The target was an ArsR/SmtB family transcription factor from Maritimibacter.

Target sequence: MSLVQTFAALADPTRLALVSQLAGGPANVSELSEAHSLSQPAISKHLKVLEKAGLIETTVQGQTRPRKLVANNLQQVDLWLNAFRSLWDARLDRLGDFLDDGEDLQ

Starting minibinder sequence: SIKKEVAREAQEFLEEALPLLETMIDELSEALEKGEDIDPEIAEILRQILRTLQQMHKNGEKIAEKVEAVLAQ

The predicted pose of the binder on its target:
């Protein structure tokens, strides 16, 4: 699983909403399309991005093909998000220190 | 001033970034609140992610307050 593909897959509000719904259980394209008010082709395109990143997988249940989250790969997201938090905090803390400096260079 | 120019640029960044964090936090919080059917392993991973996002948002809000104070001078 590529770090770049993983973060590209999650850097989209629609794909985040799909992940949040799939956290409540598997869902097929039709269910996701209705829940998010998007066409099935649009939902399928988003799901392909998530599946290529390894964040979801397609299962088979009778004649339906529900998507579900892949727990191990979600754990990798958590690990990398913590690394990003460290960079986020360091950059913001340095900015905060700069803004707190008593010198105003107007 | 340089300080106000940096504060303006930081404000623009945070006005874009903080709502995205808020959306992610809200979506994950809602999913966990519904949690009767969530796989326990997935639920624990999502709680870890949620905590990290909340920490980032808290620091981002702290800095946003400093930015507003600088721009108000």
């Amino acid at each position: 699983m590529s770090l770049v593909q993983t973060f590209a897959a999650l850097a989209d509000p629609t794909r985040l909403a799909l992940v949040s719904q799939l956290a409540g259980g598997p869902a097929n394209v039709s269910e996701l399309s209705e829940a998010h008010s998007l066409s099935q082709p649009a939902i399928s395109k988003h799901l392909k991005v998530l599946e290529k990143a390894g964040l979801i997988e397609t299962t088979v249940q009778g004649q339906t093909r529900p998507r579900k989250l892949v727990a191990n790969n979600l754990q990798q997201v958590d690990l990398w998000l913590n690394a990003f938090r460290s960079l986020w905090d360091a950059r913001l803390d340095r900015l905060g220190d700069f803004l707190d400096d008593g010198e105003d260079l107007q | 001033s340089i300080k106000k120019e940096v504060a303006r640029e930081a404000q623009e960044f945070l006005e874009e970034a903080l709502p995205l964090l808020e959306t992610m936090i809200d979506e994950l919080s809602e999913a966990l609140e519904k949690g009767e059917d969530i796989d326990p392993e997935i639920a624990e991973i999502l709680r870890q992610i949620l905590r990290t996002l909340q920490q980032m948002h808290k620091n981002g809000e702290k800095i946003a307050e400093k930015v507003e104070a600088v721009l108000a001078q």

All structures and binding outcomes here are computed predictions, not experimental measurements.

## Round 1: S1G/I45F

The binder's N-terminal Ser1 grazed target Asp104 and Gln106, while Ile45, in helix 2, sat against target Ala71, Leu74 and Gln75. By the score, the variant was far inferior to the starting design, which remained the running best. It could not be placed reliably on the target. A phenyl ring may have been too bulky for the isoleucine's site, though neither mutation was tested alone.

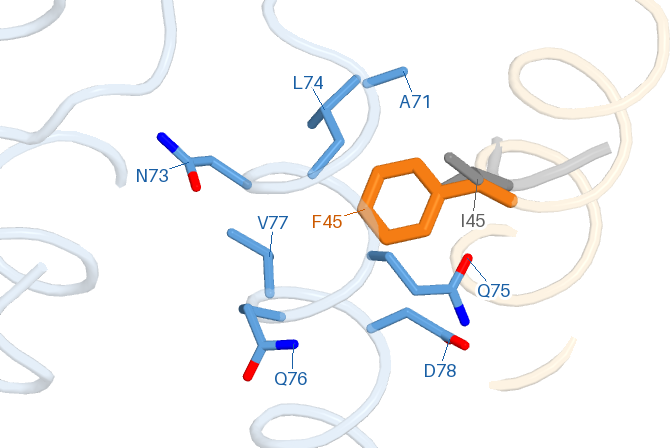
I45F overlaid on the earlier pose near target Ala71, Leu74 and Gln75, with the old side chain gray, the new one orange and target residues blue. In every panel, a dashed line is a polar contact in that particular model; the text goes by what most predictions agree on, which may be fewer bonds.

## Round 2: G35A

Gly35, late in the binder's helix 1, had no stable contact with the target. Alanine proved superior by the score and entered the running best. Its methyl group met target Ala23, binder Ile38 shifted from that residue to target Gly24, and binder Ile42 reached target Leu74. The backbone of binder Ala31 also gained a hydrogen bond to target Ser20. Alanine probably filled a small gap while steadying the helix.

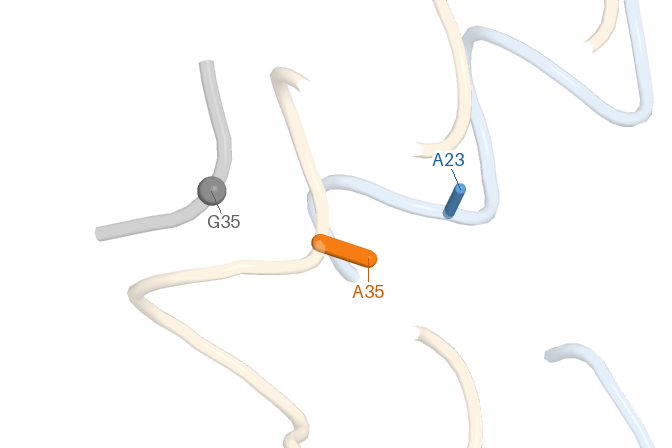
G35A beside target Ala23.

## Round 3: L21M

Leu21, midway along the binder's helix 1, leaned on target Trp88. The mutation scored level with the running best and was not kept. Methionine lay against the same ring, and binder Ser1 picked up target Gln106. Either hydrophobic side chain apparently suited the indole.

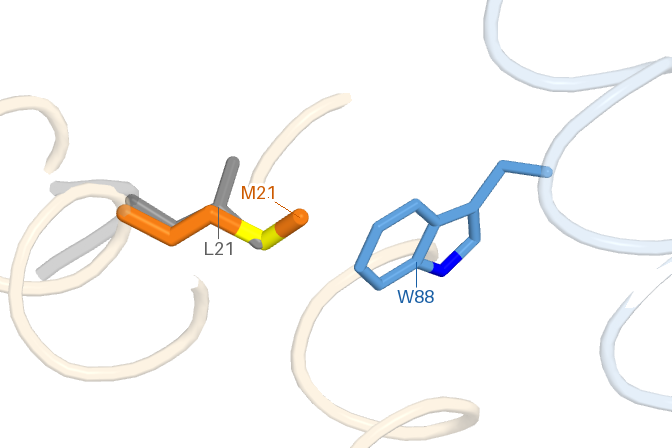
L21M next to target Trp88.

## Round 4: E27Y/N59K

Binder Glu27, in helix 1, rested on target Leu16, and Asn59, in helix 2, hydrogen-bonded to target Asp89 and Asp93. The pair was superior by the score and became the running best. Tyr27 covered target Pro13, Leu16 and Ala17, a nonpolar patch that should favor a ring over a carboxylate. Lys59 ran along target Asp89 and Leu92 and formed a salt bridge with Asp93. Either mutation, or both, could explain the gain.

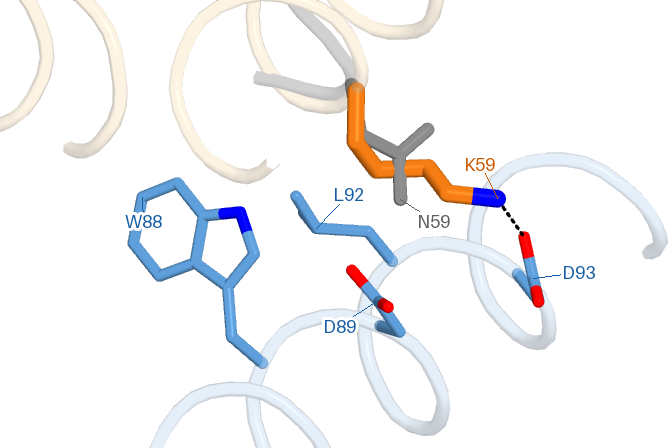
N59K among target Trp88, Asp89, Leu92 and Asp93.

## Round 5: I45L

Binder Ile45 was nestled among target Ala71, Leu74 and Gln75. Its isomer was inferior to the running best by the score, so isoleucine stayed. Leucine reached the same three residues, leaving the loss unexplained by contacts. Perhaps the site preferred the β-branched shape, which phenylalanine also lacked.

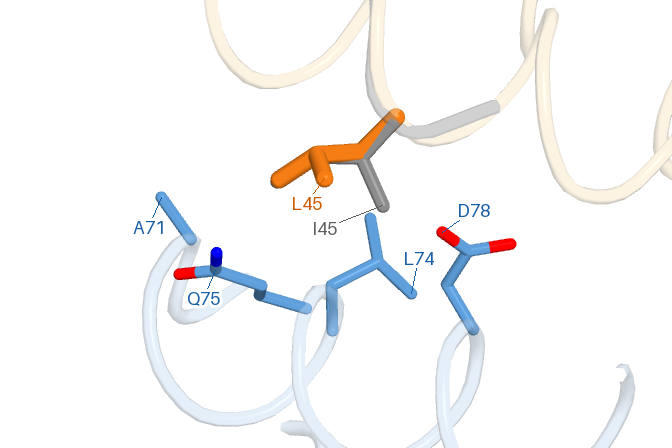
I45L facing target Ala71, Leu74, Gln75 and Asp78.

## Round 6: T23N

Thr23, in the binder's helix 1, only brushed target Leu16. The score was essentially unchanged, and the mutation was set aside. Asparagine made the same glancing contact, suggesting that this position was too peripheral for a polar swap to matter.

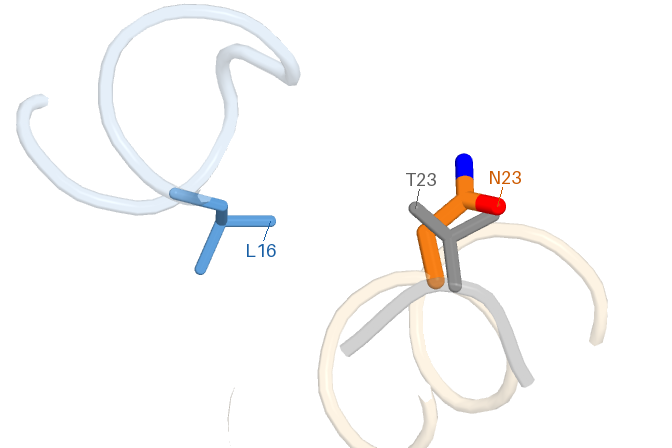
T23N near target Leu16.

## Round 7: K34R/I49M

Binder Lys34, in helix 1, skimmed target Ser20, Gln21, Ala23 and Gly24, while Ile49, in helix 2, pressed on target Leu74, Val77 and Asp78. The variant was comparable to the running best, and neither mutation was retained. Arg34 settled against target Ser20 and Gln21. Met49 kept target Leu74 and Asp78 but lost Val77, and binder Leu46 came off target Leu74. Gains and losses may have cancelled, or each mattered little.

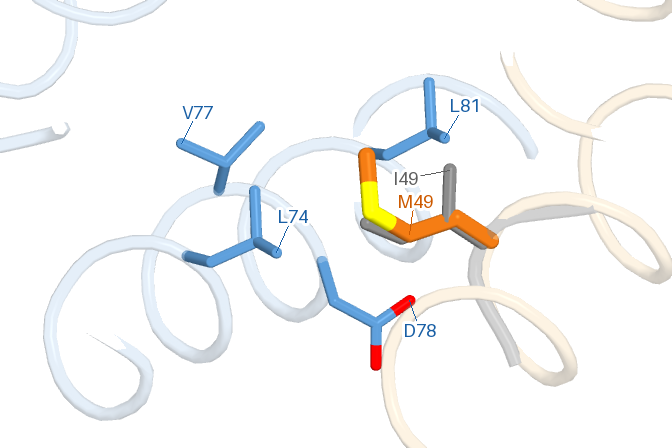
I49M with target Leu74, Val77, Asp78 and Leu81.

## Round 8: S1R/L21D

In the running best, Ser1 hydrogen-bonded to target Asp104 and Leu21 lay against target Trp88. This variant came out far inferior by the score and was discarded. Arg1 found no lasting partner, Asp21 scarcely reached the tryptophan, and binder Ala10 lost target Leu95. A charge where leucine and methionine had both served seemed the likelier cause, although the lost hydrogen bond may have contributed.

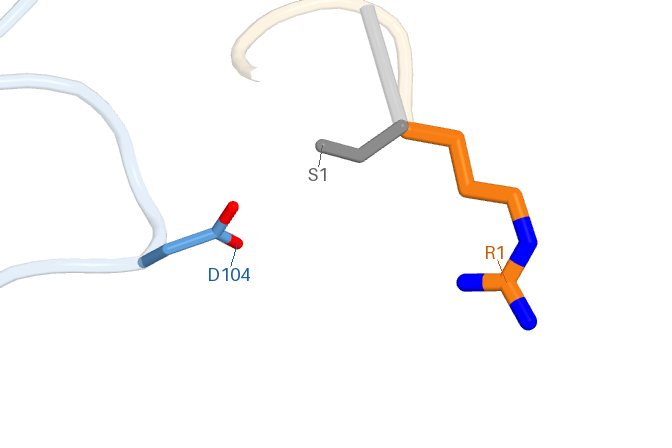
S1R near target Asp104.

## Round 9: E41V

Glu41, early in the binder's helix 2, rested against target Ala71. Valine made no real difference to the score, and glutamate remained. The shorter side chain only grazed that alanine, so neither the contact nor the charge appeared important.

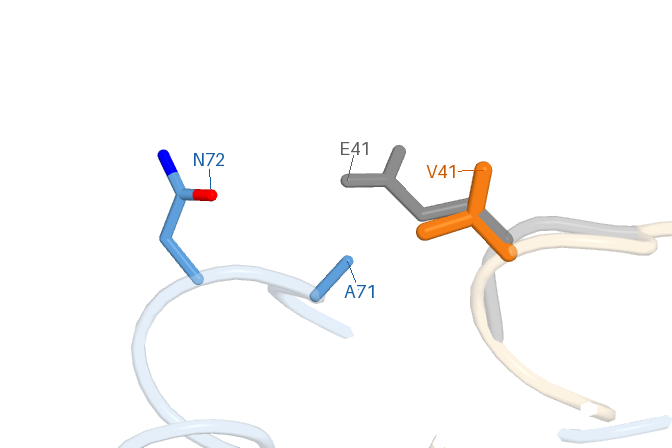
E41V beside target Ala71 and Asn72.

## Round 10: V6D/L53V

Binder Val6, in helix 1, contacted target Phe98, and Leu53, in helix 2, contacted target Leu81. The score rated the variant inferior, leaving the running best intact. Asp6 still lay against the phenyl ring, a poor partner for a carboxylate, while Val53 nearly lost touch with the leucine. Both mutations plausibly eroded hydrophobic packing, in unknown proportions.

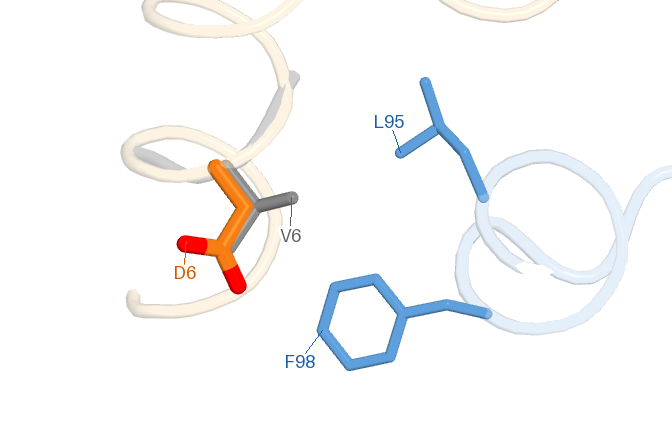
V6D with target Leu95 and Phe98.

## Round 11: I38S

Ile38, at the end of the binder's helix 1, sat on Gly24 of the target. Serine scored on a par with the running best and was not adopted. It kept that contact and added a hydrogen bond to the backbone of target Ala23, perhaps offsetting the loss of nonpolar surface.

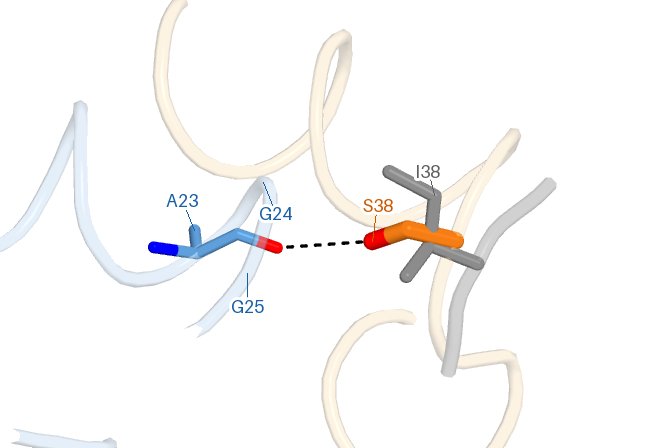
I38S by target Ala23, Gly24 and Gly25.

## Round 12: I2K

Ile2, at the start of the binder's helix 1, lightly touched target Phe98, Asp104 and Gln106. The score hardly moved, and the running best stood. Lysine made no persistent contact, which suggested that those marginal interactions had contributed little.

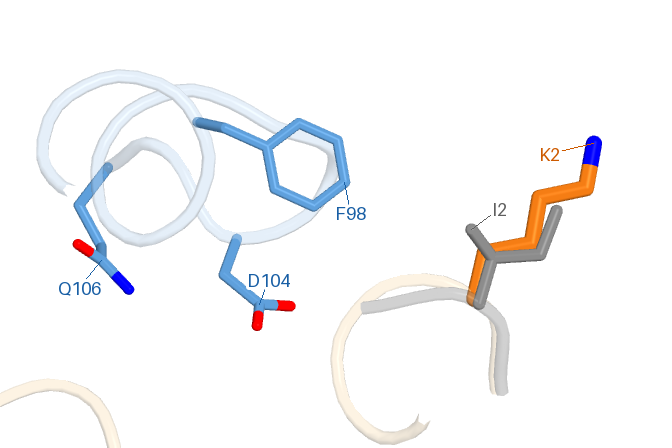
I2K near target Phe98, Asp104 and Gln106.

## Round 13: L28H/K34H

In the binder's helix 1, Leu28 abutted target Leu16, and Lys34 hovered by target Ser20, Gln21, Ala23 and Gly24. The two histidines were inferior by the score and were dropped. His28 had no consistent target contact, although His34 hydrogen-bonded to the backbone of target Ser20 and binder Ile42 gained target Ala23. Losing the leucine's hydrophobic contact may have outweighed those additions, but the mutations were not separated.

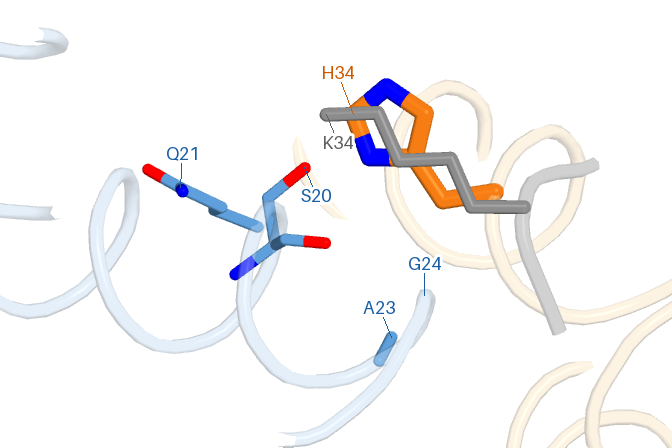
K34H alongside target Ser20, Gln21, Ala23 and Gly24.

## Round 14: K34R

Binder Lys34, loosely touching that same stretch of target helix, was now mutated alone. Arginine was equivalent by the score and was not carried forward. It lay against target Ser20 and Gln21, and binder Tyr27 gained a backbone hydrogen bond with that serine. The added contacts brought no evident benefit, possibly because they were exposed to solvent.

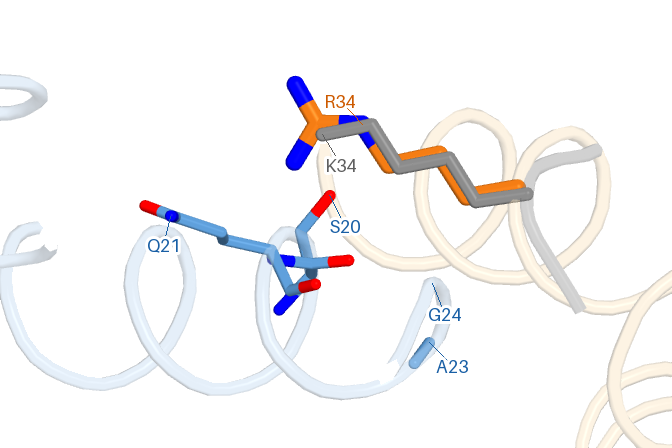
K34R alongside target Ser20, Gln21, Ala23 and Gly24.

## Round 15: I38S/Q48S

Binder Ile38 rested on target Gly24, and Gln48, in helix 2, only just reached target Asp78. Together the serines were superior by the score, and both joined the running best. Ser38 again kept target Gly24 and bonded to the backbone of target Ala23, while Ser48 hydrogen-bonded to target Asp78. Since I38S alone had been neutral on this background, Q48S appeared to make the difference, by itself or with Ser38. A short hydroxyl side chain may engage the carboxylate at less entropic cost than flexible glutamine.

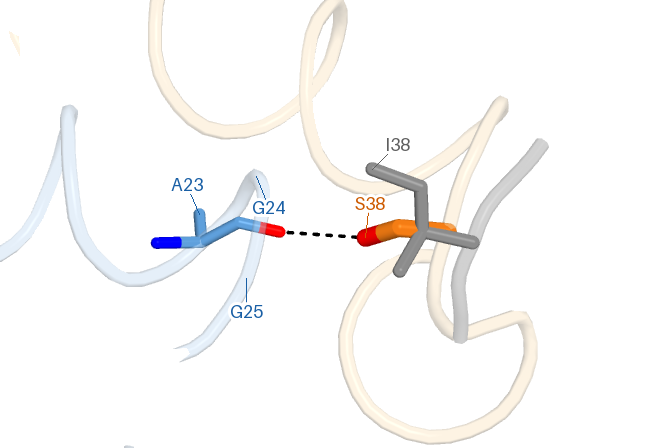
I38S next to target Ala23, Gly24 and Gly25.

## Round 16: K34R

In the new running best, Lys34 still skirted target Ser20, Gln21, Ala23 and Gly24. The mutation left the score about where it was, so lysine stayed. Arg34 leaned on target Gln21, binder Lys3 gained a hydrogen bond to the backbone of target Gly102, and binder Ser38 switched its bond from the backbone of target Ala23 to Gly24. These looked like arrangements of similar worth.

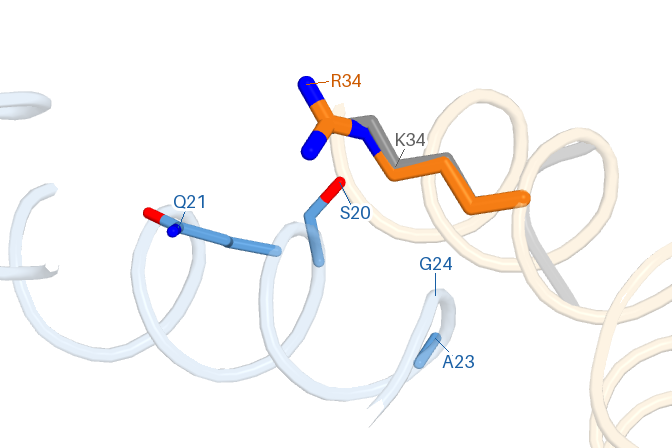
K34R near target Ser20, Gln21, Ala23 and Gly24.

## Round 17: K34R/I49M

Binder Lys34 had the same faint contacts, and Ile49 lay on target Leu74 and Asp78. By the score, the pair roughly matched the running best, which was retained. Arg34 met target Ser20 and Gln21, and Met49 added target Leu81. Binder Ser38 again moved its bond to target Gly24, while binder Gln55 lost its hydrogen bond to target Arg85. Methionine's longer reach seemed tolerated without net benefit.

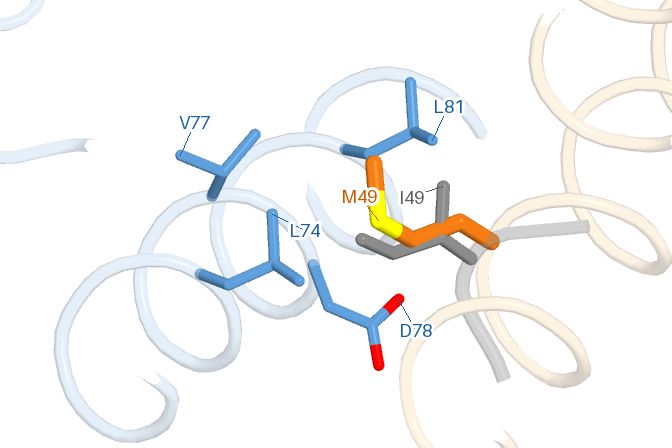
I49M facing target Leu74, Val77, Asp78 and Leu81.

## Round 18: Y27E/I49V

Binder Tyr27 spanned target Pro13, Leu16 and Ala17, and Ile49 contacted target Leu74 and Asp78. The variant was inferior by the score and was rejected. Glu27 merely brushed target Leu16, Ala17 and Ser20, and Val49 kept only target Asp78. Binder Ala17 and Leu46 lost target Trp88 and Leu74 respectively, and the bond from binder Ser38 moved to target Gly24. Thinner nonpolar packing at either mutated site could account for the decline.

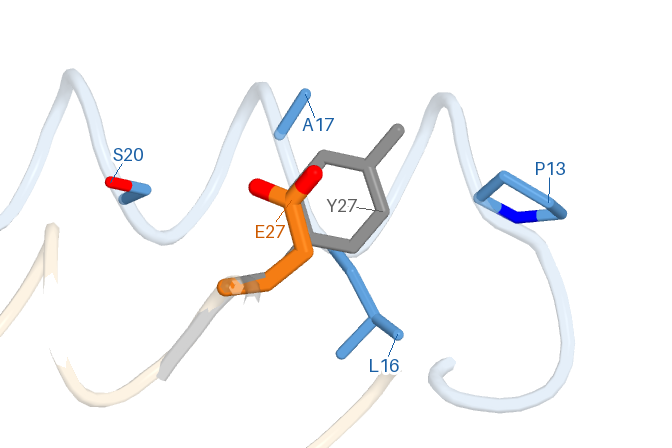
Y27E with target Pro13, Leu16, Ala17 and Ser20.

## The overall best design

The design from round 15, carrying E27Y/G35A/I38S/Q48S/N59K, was the overall best. It was far superior to the start by the score, and its interface was predicted with confidence.

Final sequence: SIKKEVAREAQEFLEEALPLLETMIDYLSEALEKAEDSDPEIAEILRSILRTLQQMHKKGEKIAEKVEAVLAQ

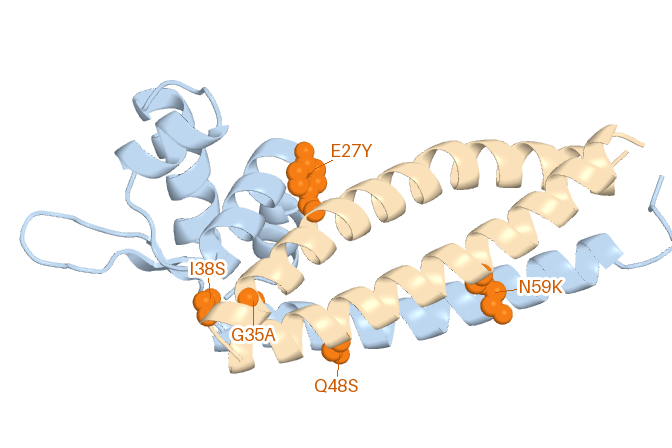
The final complex, with the target pale blue, the binder pale orange and side chains that differ from the start as orange spheres.

## What the target wants from a binder

The predictions favored a long hydrophobic face across both binder helices. Ile42, Ile45, Leu46 and Ile49 gathered around target Leu74, Leu53 met target Leu81, and Val6 met target Phe98. Binder Phe13, Ala17, Leu21 and Met56 surrounded target Trp88. Position 45 did best with isoleucine, whereas 21 and 49 tolerated methionine.

Around that face, the favored binder had alanine at 35 against target Ala23 and an aromatic ring at 27 over target Pro13, Leu16 and Ala17. It offered serine at 48 to target Asp78, and lysines at 59 and 66 to target Asp93 and Asp100. The gain from positions 27 and 59 was seen only jointly.

Mutations at binder positions 2, 23 and 41, and arginine at 34, brought no predicted advantage. The predictions disfavored variants that put charged or polar groups at 6, 21 or 28, a bulky ring at 45, or a smaller side chain at 49 or 53, though each of these warnings came from a paired mutation.